Reviewing nanobody edits against a DUF4186 domain

The surface covered by this nanobody, on a bacterial DUF4186 domain-containing protein, combines a helical face rich in charged and polar side chains with neighboring loops and the C-terminal tail.

Target: MRDLDAVFDALANSAFRRRFALGVREGRYLRERGMETVVAQAHELIARRLAPQAPLNDGKQTPFRGHPVFIAQHATATCCRTCLAKWHGIAAGKVLDDAERQHVVAAIERWLRAQPMPPAAETKDNPQRELPF

Starting nanobody: EVQLLESGGGLVQPGGSLRLSCAASGRTSGILIMAWFRQAPGKERELVSEIMTAGSTNYADSVKGRFTISRDNSKNTLYLQMNSLKPEDTAVYYCNALALRGVRLSDYWGQGTLVTVSS

A model of the two together, with the target as the first chain:
């Protein structure tokens, strides 16, 4: 399992991974629910959808939108077991242990904390000032 | 709180088609993912297909290209179009909704609908 600083240095050099940012809806969800709640949801989502030995459709199961954790998974290469092996040194073909699940959620949280906060809810009448993506 | 009711199962010959429906009612807010599972006699329940609230879909390898999951938001109904059916598709098919309730994930299950593929 690779050190998280080393992983984030590698992600910074990936054109594909650098493009991910929270959309307006996902950023507002994070603001409204709070980081603690979203991180707890990340633990649940990772345990259910990534941790099993052979998750459904290993490389395409994580949506590109719909929840801040999903976007973070693509940005941090925690979206599938193939990506976990390549970017994080976490072997495929086994259930993720507690340390591996904590590492995945730590990567997600670190990325989320680095994101700019979206406009407050009262700016929803503005057509979003041009979505960043 | 979420109630799921499947319909559309039945007996069909190999190569035939069926369309399953799952009507969702009750507290449907917070649903992230709806899915179809199946359980053949003597086997464990397996995921067939899922669709996220935002519309993206996933399929088990064994059904890819033959089955199509879709959703009608105006009717709160999930569908599974099953084409080119094979005897190994014989199973009870279950509708599933995965919802966030606060920080917890909760599963809701339908009663199931039987699909039999036999000559």
């Amino acid at each position: 399992m690779r050190d998280l600083d080393a992983v984030f240095d590698a992600l910074a050099n990936s054109a594909f991974r650098r493009r991910f940012a929270l959309g307006v809806r996902e950023g507002r969800y994070l603001r409204e629910r709070g980081m603690e709640t979203v991180v707890a949801q990340a633990h649940e989502l990772i345990a259910r959808r990534l941790a099993p030995q052979a998750p459904l459709n290993d490389g395409k199961q994580t949506p590109f939108r719909g929840h801040p954790v999903f976007i973070a998974q693509h940005a941090t290469a925690t979206c599938c077991r193939t990506c976990l092996a390549k970017w994080h040194g976490i072997a495929a073909g086994k259930v993720l242990d507690d340390a591996e699940r904590q590492h995945v959620v730590a990567a997600i949280e670190r990325w989320l904390r680095a994101q700019p906060m979206p406009p407050a809810a009262e700016t929803k009448d503005n057509p979003q000032r041009e979505l960043p993506f | 709180e979420v109630q799921l009711l499947e319909s559309g199962g039945g007996l069909v010959q190999p190569g035939g088609s069926l369309r399953l429906s799952c009507a969702a009612s009750g507290r449907t807010s917070g649903i992230l993912i709806m899915a179809w599972f199946r359980q053949a006699p003597g086997k464990e329940r397996e995921l067939v297909s899922e669709i996220m609230t935002a519309g993206s879909t996933n399929y088990a390898d064994s059904v890819k290209g033959r089955f199509t999951i879709s959703r009608d938001n105006s009717k709160n109904t999930l569908y599974l179009q099953m084409n080119s059916l094979k005897p190994e598709d014989t199973a009870v098919y279950y509708c599933n909704a995965l919802a966030l309730r606060g920080v917890r994930l909760s599963d809701y299950w339908g009663q199931g609908t039987l699909v039999t593929v036999s000559s």

Numbering is sequential along each chain, with no antibody scheme. All structures and binding effects here are computed estimates, untested by experiment. Edited residues always belong to the binder, and the starting design is the first lead.

The first candidate combines I33->Y in CDR1 with D107->N in CDR3. I33 rests against target R49, and D107 forms a salt bridge with target R48. Modelled with the target, this variant is seemingly a far weaker binder, with no reliable pose. Added bulk or lost charge pairing could be responsible.

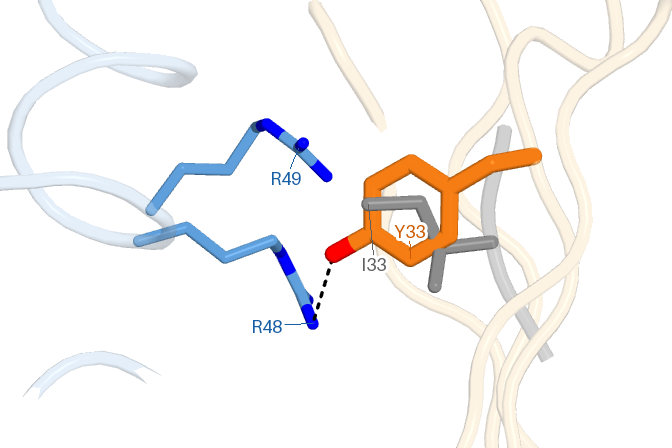
I33->Y by target R48 and R49, with the old side chain gray, the new one orange and target residues blue. Only one of the repeated predictions is pictured each time, with dashes for its possible hydrogen bonds; the description keeps to bonds found in a majority of the models.

L105->Y replaces a CDR3 leucine lying against target E44, L45 and R48. The edit pushes predicted binding sharply downward, and the complex becomes uncertain. A rigid phenol ring probably fits poorly against this helix.

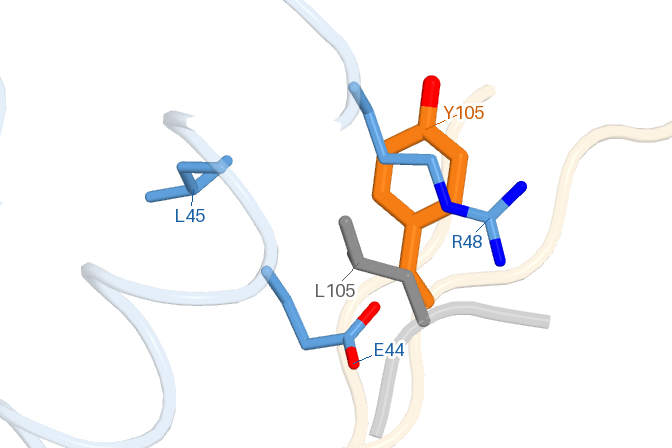
L105->Y with target E44, L45 and R48.

L100->D changes a CDR3 residue touching target Q41. Predicted affinity is reduced, and no dependable pose emerges. Aspartate likely gives up nonpolar contact while bringing a charge that is costly to bury.

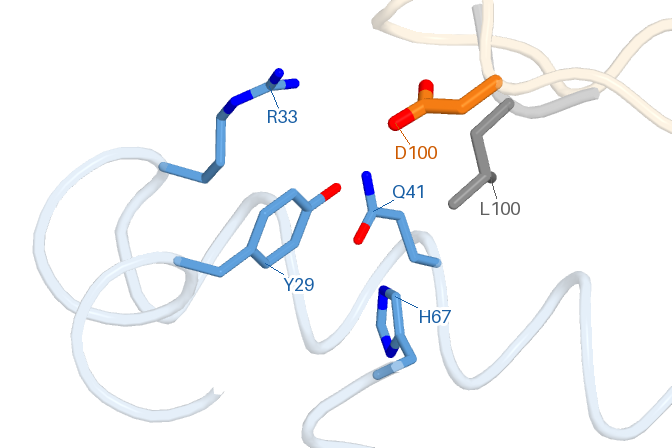
L100->D overlaid on the lead's pose, with target Y29, R33, Q41 and H67.

In CDR2, S56->T comes with N58->D. S56 grazes target P63, while N58 touches and hydrogen-bonds to target N57. The modelled variant looks much weaker and cannot be placed with confidence. Losing the amide's hydrogen-bond donor may matter, though threonine's effect is not separable.

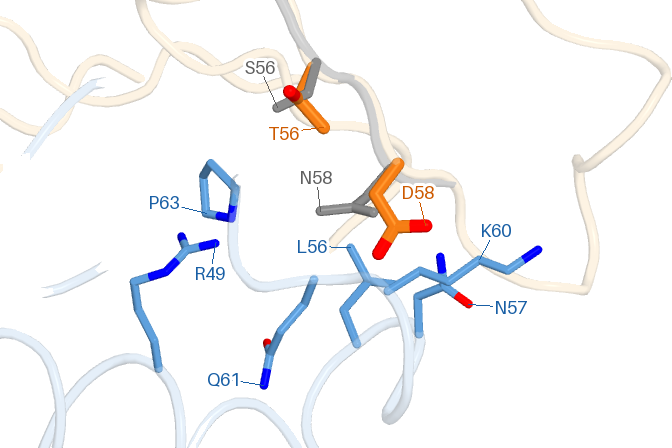
N58->D and S56->T overlaid on the lead's pose, near target R49, N57 and P63.

M52->W and V103->I enlarge a CDR2 residue against target P63 and a CDR3 residue against target T37 and A40. Together they drive predicted binding far down, leaving the pose unresolved. Crowding at either site is plausible.

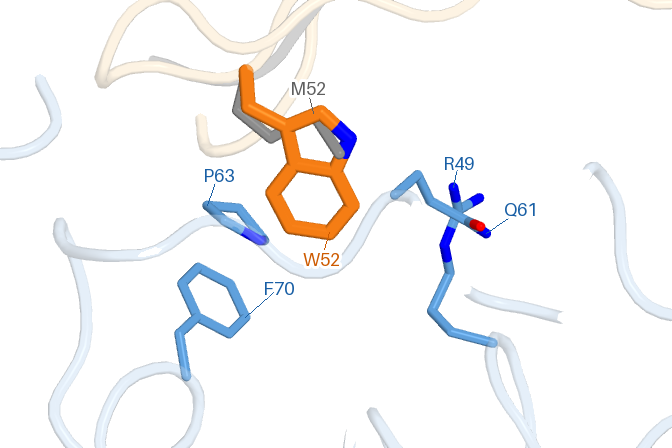
M52->W with target R49, Q61, P63 and F70.

L100->F swaps the leucine beside target Q41 for an aromatic residue. Predicted affinity improves, making this the current lead. The ring keeps Q41 and reaches target L45 and H67, while binder L105 trades its L45 contact for a backbone hydrogen bond to target E44. Given the aspartate result, this site appears to reward broad nonpolar surface.

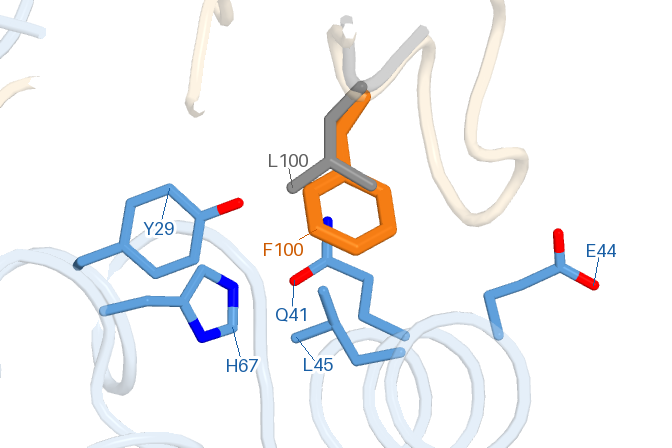
L100->F with target Y29, Q41, E44, L45 and H67.

T53->N in CDR2 accompanies V103->P. T53 skims target P132 and F133, and V103 sits against target T37 and A40. The variant is seemingly a stronger binder in the model, so both edits join the current lead. N53 meets target G66 and hydrogen-bonds to its backbone, while P103 only brushes the helix. Binder N58 gains packing against target N57, and L105 loses its bond to target E44. The new hydrogen bond or a stiffer CDR3 could explain the gain.

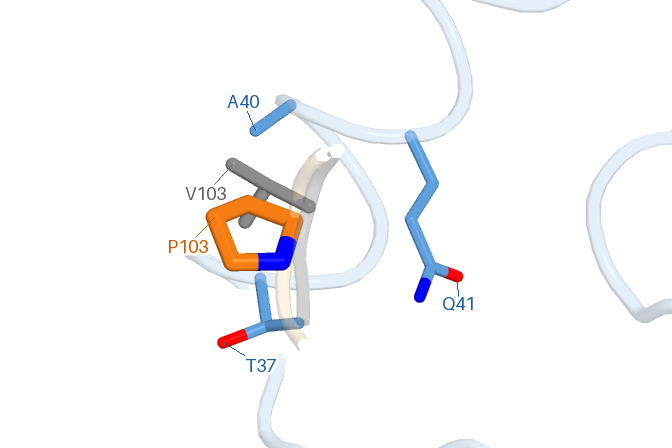
V103->P with target T37, A40 and Q41.

A54->G trims a CDR2 residue that touches target R65 and hydrogen-bonds to it through the backbone. Predicted binding moves downward. Glycine holds no lasting contact, suggesting that the methyl group supplies packing and steadies the loop.

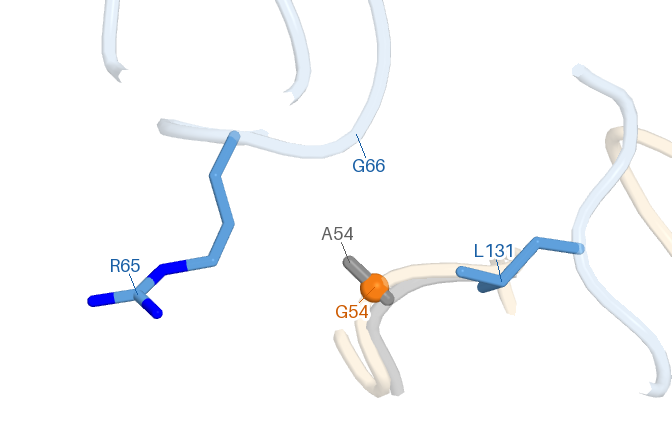
A54->G with target R65, G66 and L131.

S56->G is paired with L98->R in CDR3. The old residues lightly touch target P63 and R48, respectively. Predicted affinity is essentially unchanged, and the lead stays. G56 has no stable contact, and R98 lies near the similarly positive target R49. Binder L105 gains backbone bonds to target E44 and R48 but loses packing on E44, while binder N58 lets go of target N57. Gains and losses may cancel.

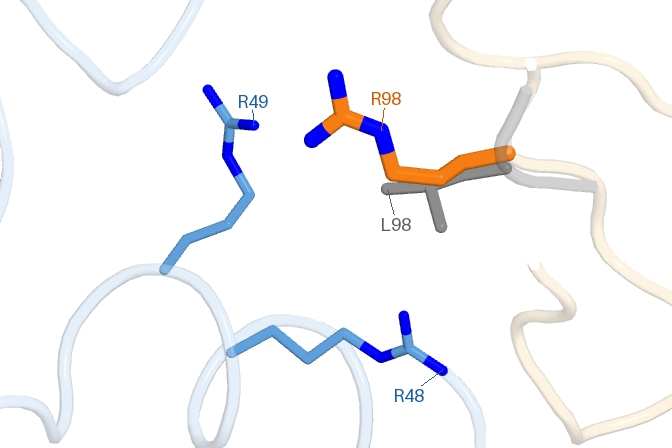
L98->R with target R48 and R49.

Y59->F removes a hydroxyl from a CDR2 residue that grazes target N57. The modelled variant seems no different as a binder and is not kept. F59 just brushes target L56, so the hydroxyl probably contributes little.

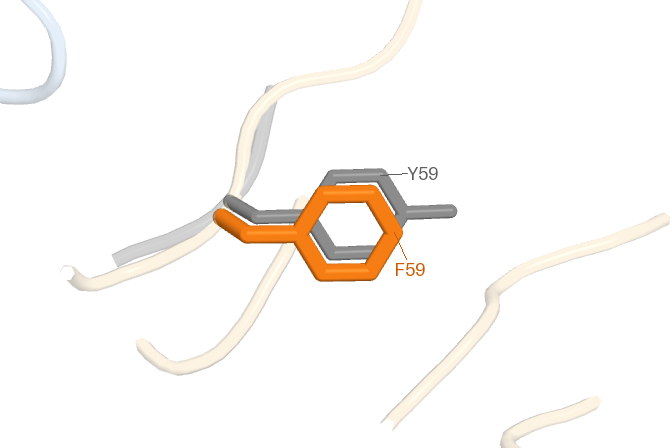
Close-up of Y59->F, with no target residue near enough to draw.

P103->A alters the residue skimming target T37, A40, Q41 and E44. Basically, predicted binding stays put, as does the lead. Alanine makes the same light contacts, which argues against proline's rigidity being essential.

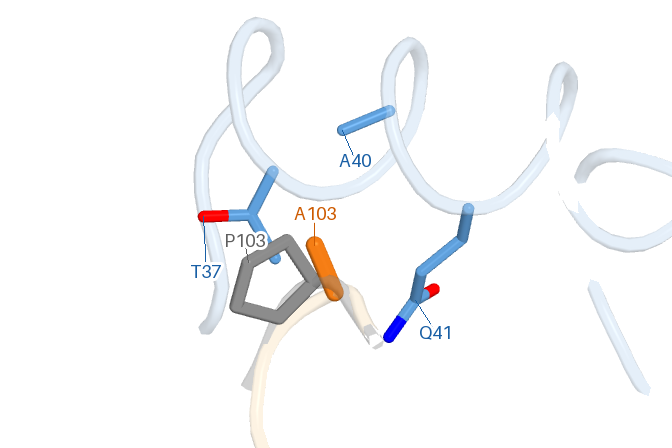
P103->A with target T37, A40 and Q41.

I33->Q puts an amide where isoleucine leans on target R49. Predicted affinity improves, and this becomes the current lead. Q33 hydrogen-bonds to R49, binder M52 gains contact with target F70, and L105 recovers its backbone bond to target E44. A slender hydrogen-bond acceptor likely suits the arginine better than a branched hydrocarbon does.

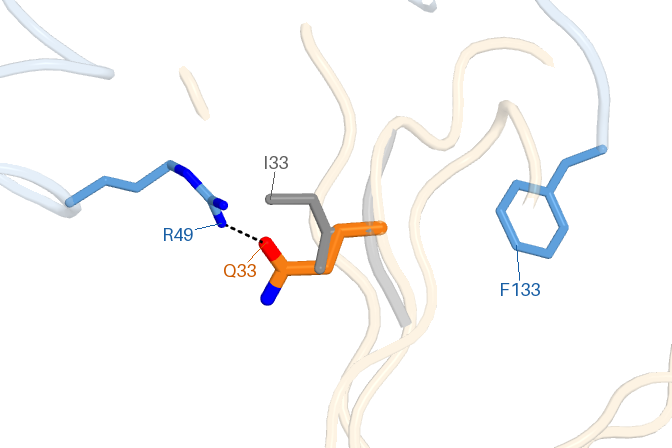
I33->Q with target R49 and F133.

L32->G in CDR1 comes with E50->D in CDR2. L32 nestles against target H67 and F70, and E50 forms a salt bridge with target R49. The modelled variant appears far weaker. G32 merely grazes the tail, and D50 scarcely reaches target R49 and L56. Binder N53 loses its bond to target G66, and target F133 shifts from binder I31 and M34 to M52 and F100. Both shortened side chains give up contacts, so either could account for the drop.

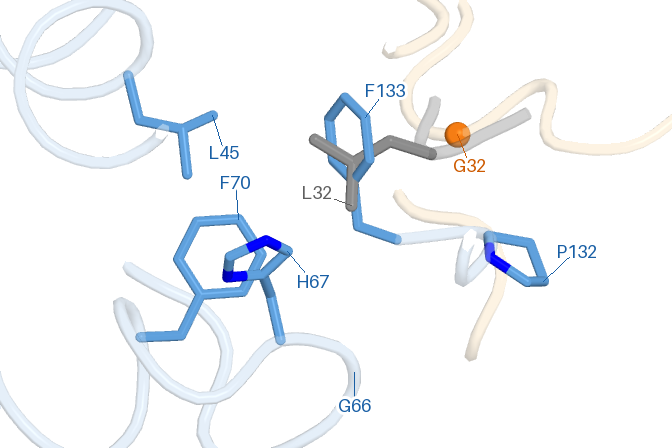
L32->G with target L45, G66, H67, F70, P132 and F133.

G30->K in CDR1 joins L105->H. G30 skims target E130, while L105 lies against target E44 and R48, its backbone bonded to E44. The pair pushes predicted binding steeply downward. K30 lands near the positive target R33, and H105 touches target E44 and L45 without the bond or the R48 contact. Repulsion and poorer helix packing may both contribute.

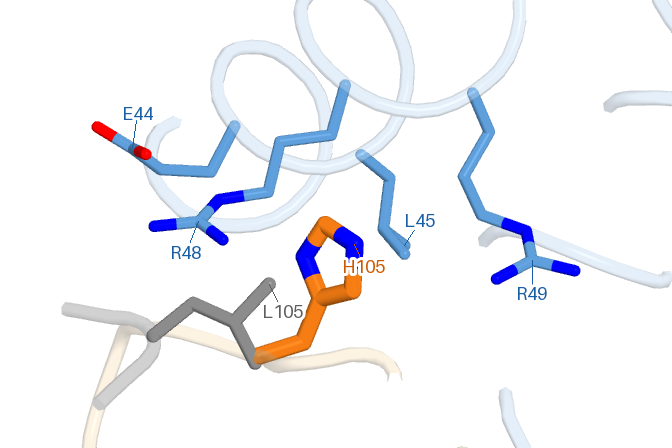
L105->H with target E44, L45, R48 and R49.

M52->F changes a residue now set against target R49, P63 and F70. Predicted affinity is about the same, so methionine stays. Phenylalanine keeps the same partners, suggesting room for a modest ring but no benefit from it.

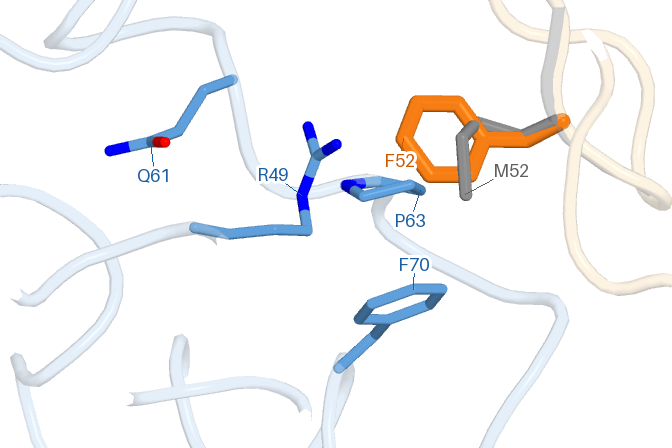
M52->F with target R49, Q61, P63 and F70.

N58->S shortens a residue that hydrogen-bonds to target N57 and touches target Q61. The modelled variant seems to bind comparably and is not adopted. Serine retains the bond and rests against N57, so a small neutral polar group apparently suffices.

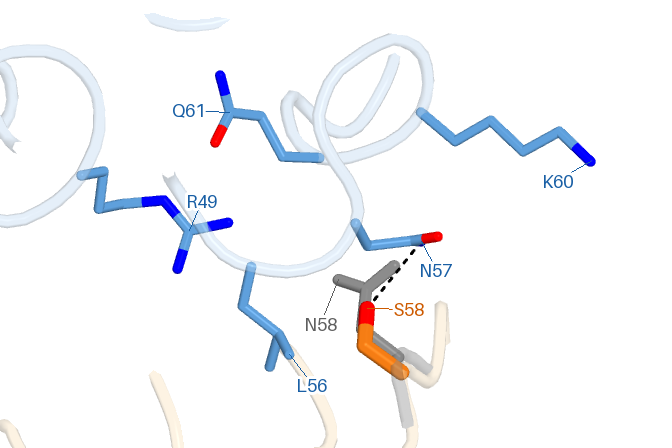
N58->S with target R49, L56, N57, K60 and Q61.

L105->Y is tried on the current lead, where leucine still engages target E44 and R48. Predicted binding falls sharply, with no trustworthy pose. The same result in two backgrounds points to a poor local fit for tyrosine.

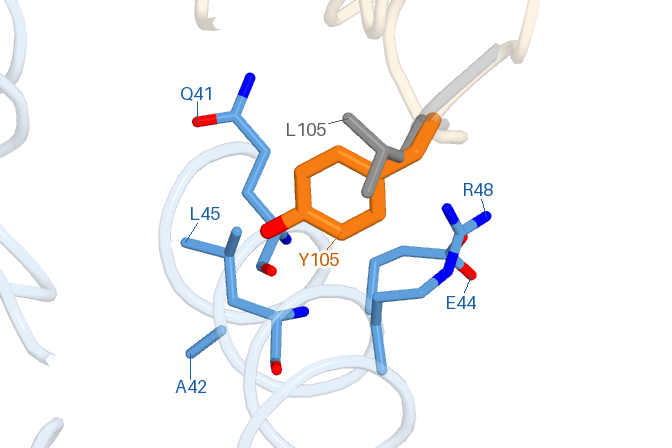
L105->Y overlaid on the lead's pose, with target Q41, A42, E44, L45 and R48.

G30->A is combined with Y59->F. G30 grazes target E130, and Y59 grazes target L56 and N57. Predicted affinity is reduced. A30 brushes target P132, and F59 brushes N57. Binder S29 gains a backbone hydrogen bond to target F133, but binder I31, M34 and R71 lose their contacts with it. Since Y59->F alone was neutral on an earlier lead, alanine disturbing the fit around the tail is the likelier cause.

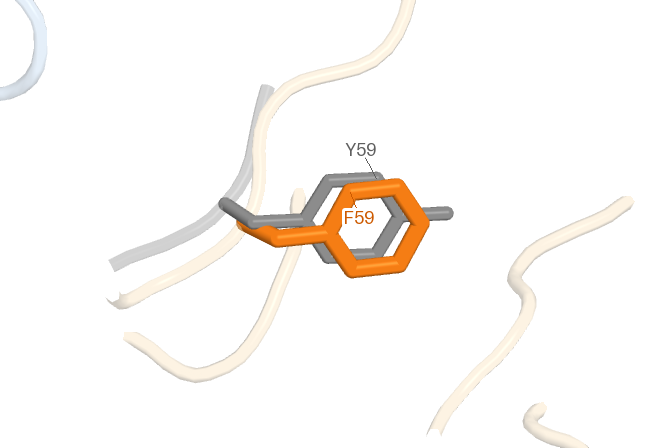
Y59->F up close, with no target residue within drawing range.

The best design carries I33->Q, T53->N, L100->F and V103->P. It has a confidently modelled interface and is predicted to bind far better than the start.

Final nanobody: EVQLLESGGGLVQPGGSLRLSCAASGRTSGILQMAWFRQAPGKERELVSEIMNAGSTNYADSVKGRFTISRDNSKNTLYLQMNSLKPEDTAVYYCNALAFRGPRLSDYWGQGTLVTVSS

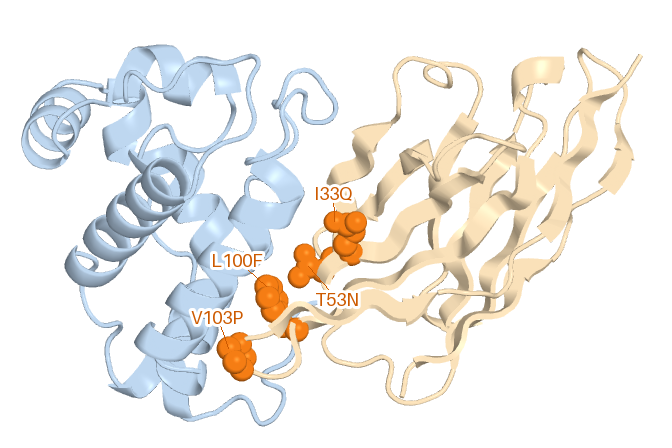
The final complex, with the target pale blue, the binder pale orange and changed side chains as orange spheres.

Along the target's helix, the predictions favor phenylalanine at binder position 100, spanning target Q41, L45 and H67, and leucine at 105, against target E44 and R48. Target R49 is well served by binder Q33 and E50, and target R48 by D107, although the two acids were only changed alongside other edits. At the target loops, the favored design has L32 against H67 and F70, N53 bonded to G66, A54 against R65, methionine or phenylalanine at 52, and asparagine or serine at 58. Binder I31, M34 and R71 hold target F133, an arrangement that glycine at 30 may help preserve. Binder positions 59 and 103 tolerate conservative edits.

The predictions disfavor tyrosine at 105, aspartate at 100 and glycine at 54. Evidence from paired edits also advises caution with tyrosine at 33, tryptophan at 52, aspartate at 58, histidine at 105, any side chain at 30, shortening L32 or E50, and neutralizing D107.